Designing a helical minibinder for a rhodanese domain-containing protein

This site poses a mixed chemical problem: nonpolar and aromatic side chains lie alongside hydroxyls, amides and charges. A binder has to cover the oily surface while finding partners for the polar groups it buries. The target is a rhodanese domain-containing protein, and the binder has 75 residues. None of these binders has been made or tested; all structures and binding effects are computed.

Target sequence: MIPAIIVGTLAAAAAYTFTGDNLVSSKEAKKLIRSGKIKKVIDVRTITEYRAGHYRGAIHIPVSKINRKTTTELPKKGLLVYCNTGQRARFAAEKLEELGFEDVYYIAGHYSSLK

Starting binder: QQEEEEEELEALEDAVDILFAIMDDIMERLRRRMRSSGGSLRDIIRYVILRFLFPIIMRFLMRILDEIREEAEQQ

Computed backbone of the complex, before any changes:
């Protein structure tokens, strides 16, 4: 009974993980950038990570600092969020949507995949 | 002094961001281990559990941080 509940929970969790609407592949992200649908790229990593190297032209807003005040200068549509593995980026994209931004995407990989 | 409160808040924000980065590092290390060894069932279960648990922890920490910011603004 307990093992079956654990397996069922993990299966549901895995299914939820792969059903994110905002996740795009690095290939699709490059197409969205080239087409102009992405207006700004946002780096949500720590300041130390950002200073060590980042996507050229990325706006730096660490996840902890994403709020209505720090995002006032961002375009309302066409945001691409990245971190290193997609976890912080997924959270940040959801936070931005809660703040009213539209067409917010993220990648699950490192920014070097966008070059 | 208000400057001291702003410095304390910024230090807390930085600490939360470091914790989030540590969570990402844990997930990346686990992903790499699963790729190189073919993945044990225990590692797969751990990865899936943490994939959902970490976002919950992140939401909780951000909620606490937002409440601290709100209190600081009311002074």

Replaced residues belong to the binder, and the residues they touch belong to the target. Each mutant is built from and compared with the current lead, initially the starting binder.

1. Problem: F20, on binder helix 1, rests against the target's V63 and R88, while L50, on helix 2, has no steady partner. Does the F20Q/L50N mutant retain less predicted affinity than the current lead? Solution: Yes, far less, so it is dropped. No reliable bound structure emerges. Losing the ring may uncover V63 and R88, but L50N could also disturb the binder's fold.

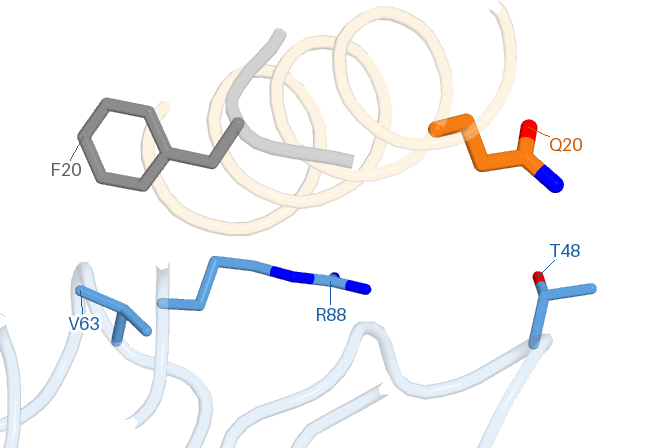
F20Q overlaid on the lead's pose near target T48, V63 and R88, with the old side chain gray, the new one orange and target residues blue. Dashes in these pictures mark polar contacts in a single prediction; the discussion ignores those that don't recur across predictions.

2. Problem: E28 touches target T85, F54 touches Q87, and M58 spans Q87, R88 and F91. Explain whether E28D/F54S/M58Q gains or loses affinity. Solution: It is predicted to lose a great deal. D28 keeps T85, but S54 hardly reaches Q87 and Q58 retains only F91. The more polar side chains probably cover this patch poorly.

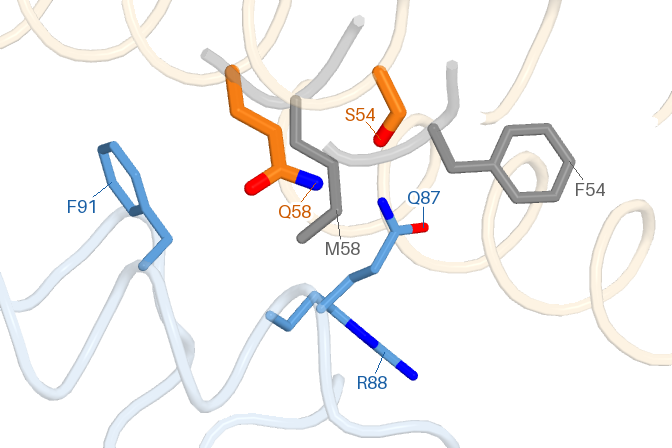
M58Q and F54S beside target Q87, R88 and F91.

3. Problem: M27 grazes target Q87, and M62 lies against S64 and F91. Would M27F/M62Q be preferred for engaging the target? Solution: No, the lead is predicted to bind better. F27 remains peripheral. Q62 adds a hydrogen bond to the S64 backbone and touches K95, but binder E13 loses its salt bridge to K65. The new bond may not repay the cost of burying an amide.

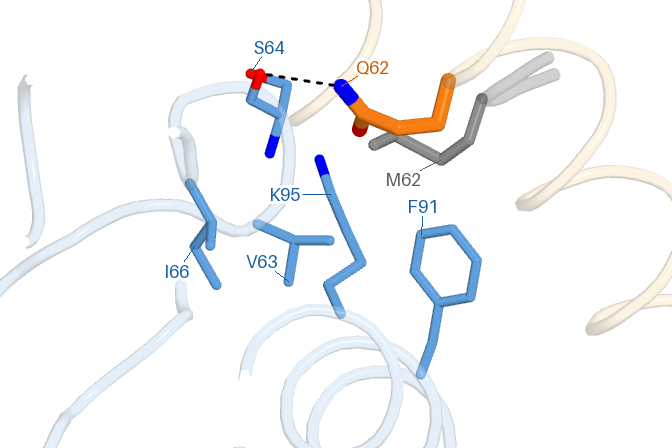
M62Q among target V63, S64, I66, F91 and K95.

4. Problem: E13 hydrogen-bonds to target S64 and pairs with K65, D24 bonds to Q87 and pairs with R88, and E73 pairs with K69. How does E13D/D24Y/E73D affect recognition? Solution: Predicted recognition suffers badly, and the binder cannot be placed with confidence. Shortening two acids and removing another may compromise all three salt bridges.

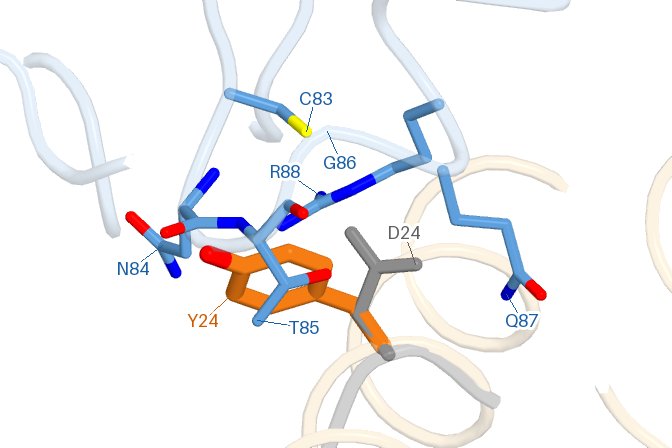
D24Y overlaid on the lead's pose near target N84, T85, Q87 and R88.

5. Problem: F20 covers target V63 and R88, and R69 hydrogen-bonds to the S64 backbone. Should F20I/R69E go into affinity maturation? Solution: No, it severely undermines modelled binding. I20 keeps only R88, and E69 merely brushes N67. Isoleucine lacks the ring's broad face and glutamate cannot donate arginine's hydrogen bond, so either could be responsible.

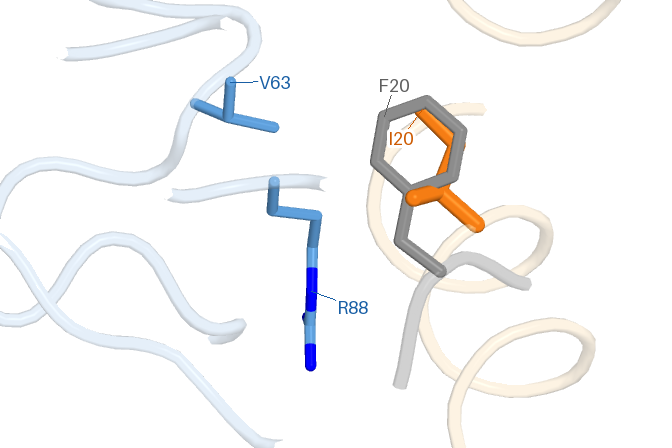
F20I beside target V63 and R88.

6. Problem: On helix 2, I49 has no steady partner, P55 grazes target Q87 and F91, and M62 touches S64 and F91. True or false: I49T/P55V/M62Y no longer binds as well as the lead. Solution: False; it is predicted to bind better and becomes the current lead. T49 brushes L10, V55 meets Y16, and Y62 lies against F91 and K95 while hydrogen-bonding to the I66 backbone. Tyrosine offers both a ring and a polar tip, and removing proline may steady the helix, though their contributions cannot be separated.

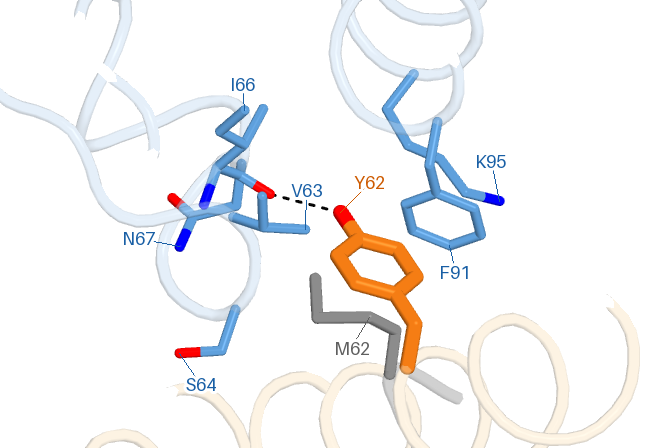
M62Y among target S64, I66, F91 and K95.

7. Problem: E13 bonds to the target's S64 backbone and touches K65, E28 touches T85, and F54 grazes Q87. Does E13I/E28Q/F54Y retain less predicted affinity than the lead? Solution: Yes, much less. Q28 keeps T85 and Y54 settles against Q87, but I13 scarcely reaches S64, and binder D17 loses its bond to that serine's backbone. A loosened polar anchor is a plausible cause.

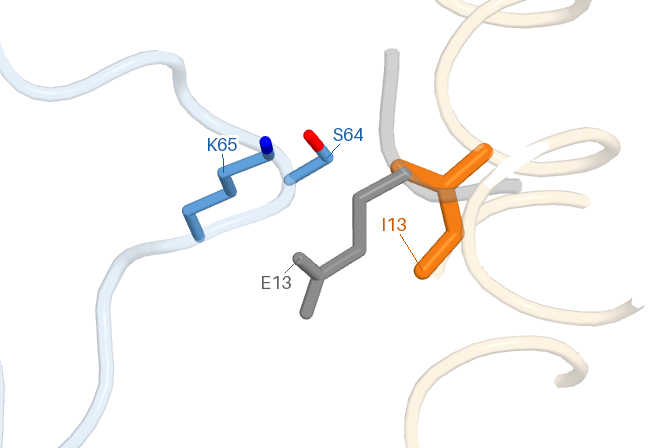
E13I beside target S64 and K65.

8. Problem: F52 touches target A13, while R59 touches F91 and forms a salt bridge with E94. Explain whether F52G/R59F gains or loses affinity. Solution: It gains predicted affinity and becomes the current lead. G52 only skims L10, A13 and A14, while F59 contacts both Y16 and F91. Aromatic packing may outweigh the lost salt bridge, and glycine may let the helices approach more closely.

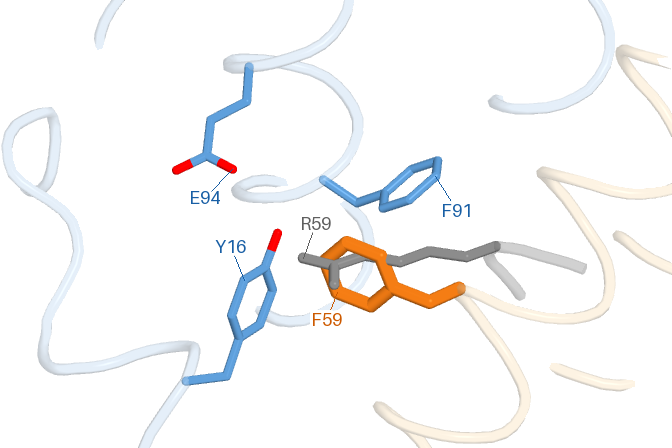
R59F with target Y16, F91 and E94.

9. Problem: On helix 1, I18 grazes target T46 and M27 rests on T85, both in loops. Would I18E/M27I be preferred for engaging the target? Solution: Yes, it is predicted to bind better and takes over as the current lead. Both new side chains make only glancing contact, so they do not explain the gain directly. Binder D24 now lies against R88 and V55 against Q87, suggesting a subtle reseating.

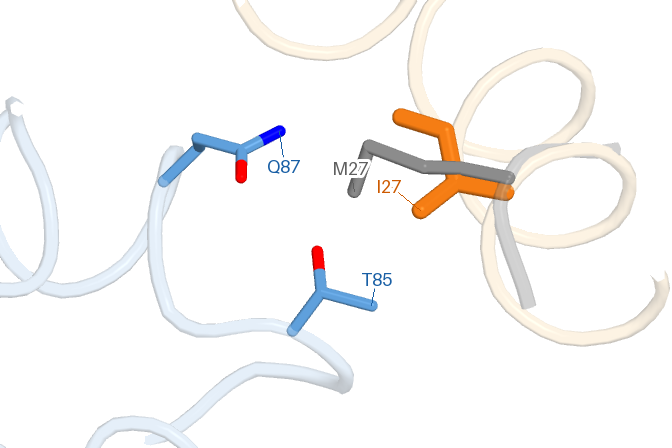
M27I near target T85 and Q87.

10. Problem: F20 rests on target R88, and G52 skims L10, A13 and A14. How does F20Y/G52R affect recognition? Solution: Predicted recognition suffers. Y20 reaches V63 as well as R88, but R52 finds no steady partner, and binder T49 loses L10. The added hydroxyl or the bulk at 52 may shift the binder.

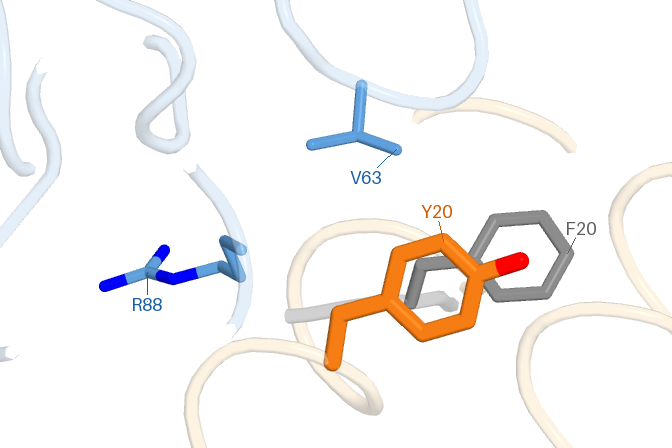
F20Y beside target V63 and R88.

11. Problem: D17 hydrogen-bonds to the side chain and backbone of target S64, T49 touches L10, and V55 sits against A13, Y16 and Q87. Should D17L/T49R/V55Q go into affinity maturation? Solution: No, it greatly weakens modelled binding. R49 keeps L10 and Q55 bonds to T17 and Q87, but L17 touches only P62. Leucine cannot replace the bonds to S64, and glutamine may crowd valine's niche.

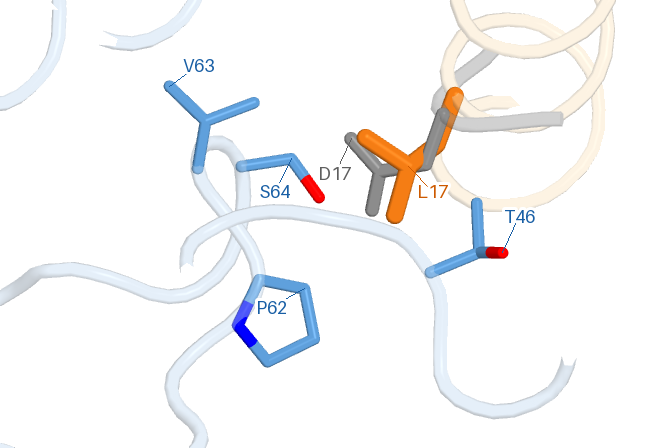
D17L near target T46, P62, V63 and S64.

12. Problem: E5 has no steady partner, and L53 touches target L10. True or false: E5Q/L53I no longer binds as well as the lead. Solution: False; predicted binding is about equal, and the lead is kept. Q5 still has no partner and I53 only brushes L10, suggesting that this edge contact contributes little.

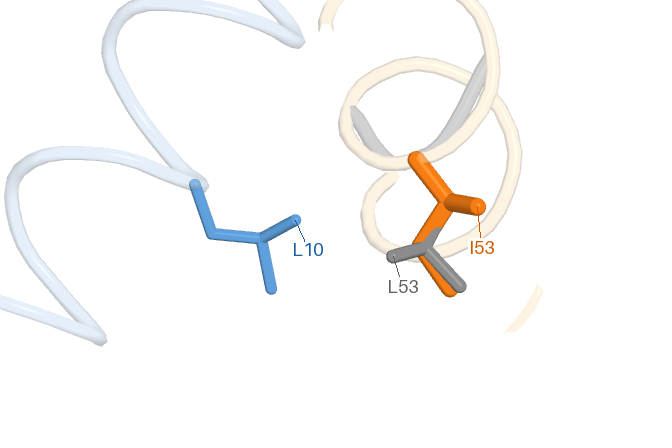
L53I beside target L10.

13. Problem: I56 touches target A13, F59 touches Y16 and F91, and Y62 covers V63, S64 and F91. Does I56V/F59Y/Y62Q retain less predicted affinity than the lead? Solution: Yes, it retains less. V56 hardly reaches A13, Y59 loses Y16, and Q62 gives up V63 and F91 while bonding to S64 and K95. As in mutant 3, glutamine's hydrogen bonds may be a poor exchange for nonpolar surface.

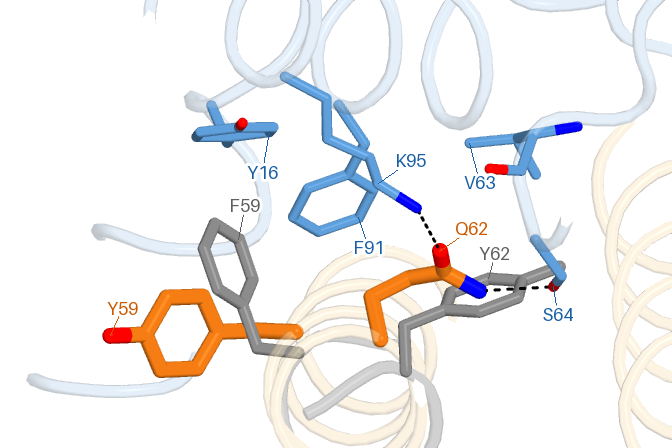
Y62Q and F59Y among target Y16, V63, S64, F91 and K95.

14. Problem: E13 and D14 both pair with target K65. R51 lies against A14 and F18 and hydrogen-bonds to T17, Q87 and the T85 backbone. Explain whether E13D/D14N/R51I gains or loses affinity. Solution: It is predicted to lose heavily, and no dependable complex is obtained. Isoleucine cannot supply arginine's bonds, and the acids facing K65 are shortened or neutralized, so two anchors may fail together.

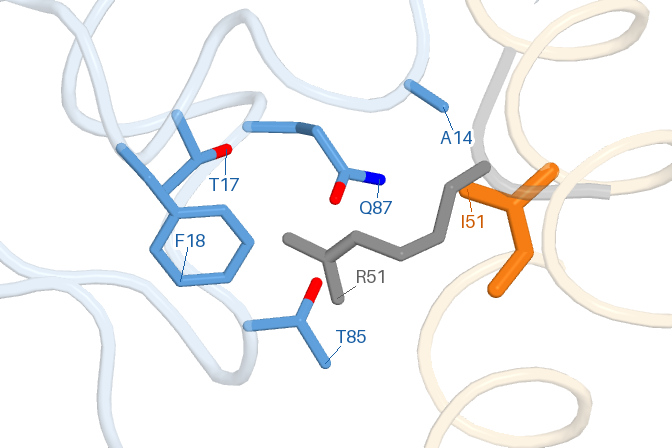
R51I overlaid on the lead's pose near target A14, T17, F18, T85 and Q87.

15. Problem: A21 touches target E49, D24 bonds to T85 and pairs with R88, and F54 covers Q87 and R88. Would A21K/D24V/F54D be preferred for engaging the target? Solution: No, the lead is predicted to bind far better, and the mutant's placement is uncertain. R88 probably loses both its charge partner and its aromatic cover, while lysine may not fit alanine's space.

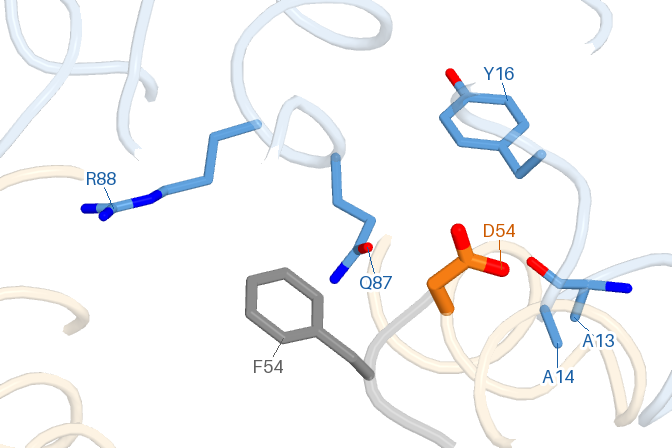
F54D overlaid on the lead's pose near target Y16, Q87 and R88.

16. Problem: E13 touches target S64 and pairs with K65, while R51 links T17, T85 and Q87. How does E13M/R51V affect recognition? Solution: Predicted recognition suffers greatly. M13 still touches S64 and K65, and V51 touches A14 and Q87, but their salt bridge and hydrogen bonds are gone. Nonpolar contact alone seems insufficient at one or both positions.

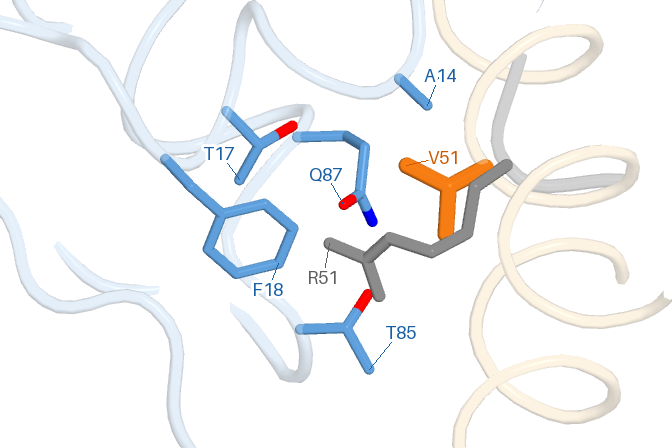
R51V among target A14, T17, F18, T85 and Q87.

17. Problem: F20 rests on target R88, and V55 sits against A13, Y16 and Q87. Should F20Y/V55I go into affinity maturation? Solution: No, modelled binding falls sharply. Y20 adds V63 and I55 keeps valine's partners, yet binder R51 loses its bond to Q87. The drop exceeds that of mutant 10, which shares F20Y, hinting that position 55 has little room for an extra carbon.

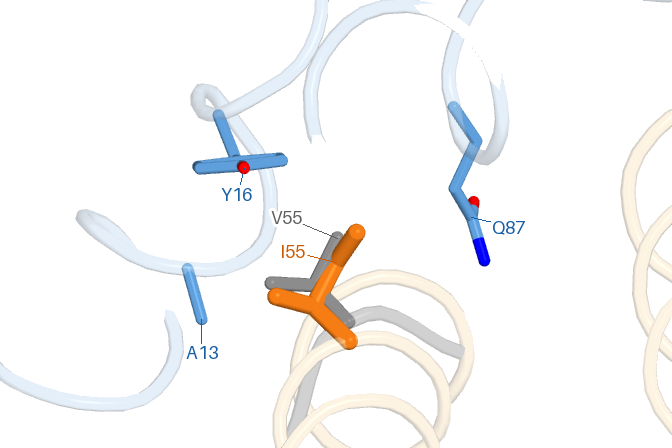
V55I against target A13, Y16 and Q87.

18. Problem: F54 covers target Q87 and R88, and M58 spans Y16, Q87, R88 and F91. True or false: F54L/M58W no longer binds as well as the lead. Solution: True; it is predicted to bind far less well. L54 has no steady partner, W58 misses Y16, and binder R51 loses its bond to Q87. Leucine may be too small here, or tryptophan too bulky and rigid.

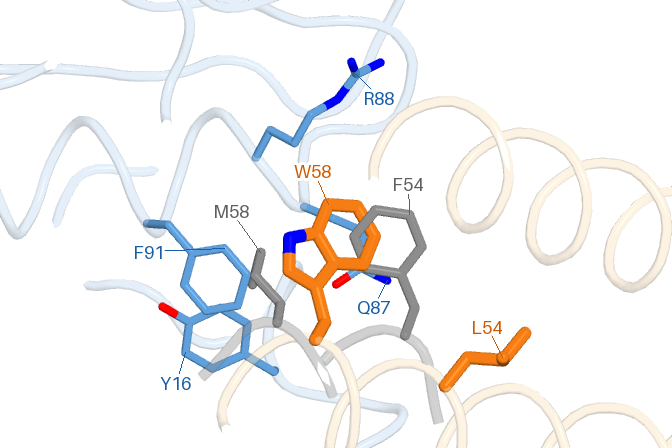
M58W and F54L among target Y16, Q87, R88 and F91.

The best design overall is mutant 9, which carries I18E, M27I, I49T, F52G, P55V, R59F and M62Y. It is predicted to bind far better than the starting binder, with a confidently modelled interface.

Final binder: QQEEEEEELEALEDAVDELFAIMDDIIERLRRRMRSSGGSLRDIIRYVTLRGLFVIIMFFLYRILDEIREEAEQQ

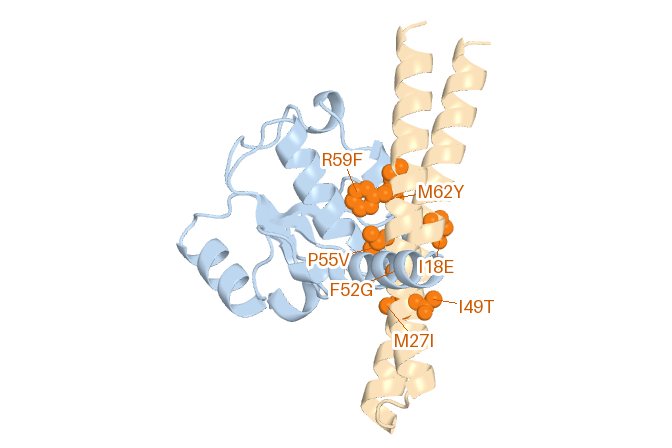
The final complex, with the target pale blue, the binder pale orange and side chains that differ from the start shown as orange spheres.

Because replacements came in groups, the preferences of individual positions are inferences. The predictions favor a largely nonpolar face on binder helix 2: phenylalanine at 54 over target Q87 and R88, compact valine at 55 against A13 and Y16, flexible methionine at 58, and aromatic F59 and Y62 around target F91. On helix 1, they favor phenylalanine at 20 against R88.

Around this core, they favor binder acids: E13 and D14 for target K65, D17 for S64, and D24 for T85 and R88. They also favor arginine at 51, linking target T17, T85 and Q87. They weigh against making these anchors nonpolar, putting glutamine or small polar residues in the core, and enlarging positions 55 or 58, even when a replacement adds contacts of its own.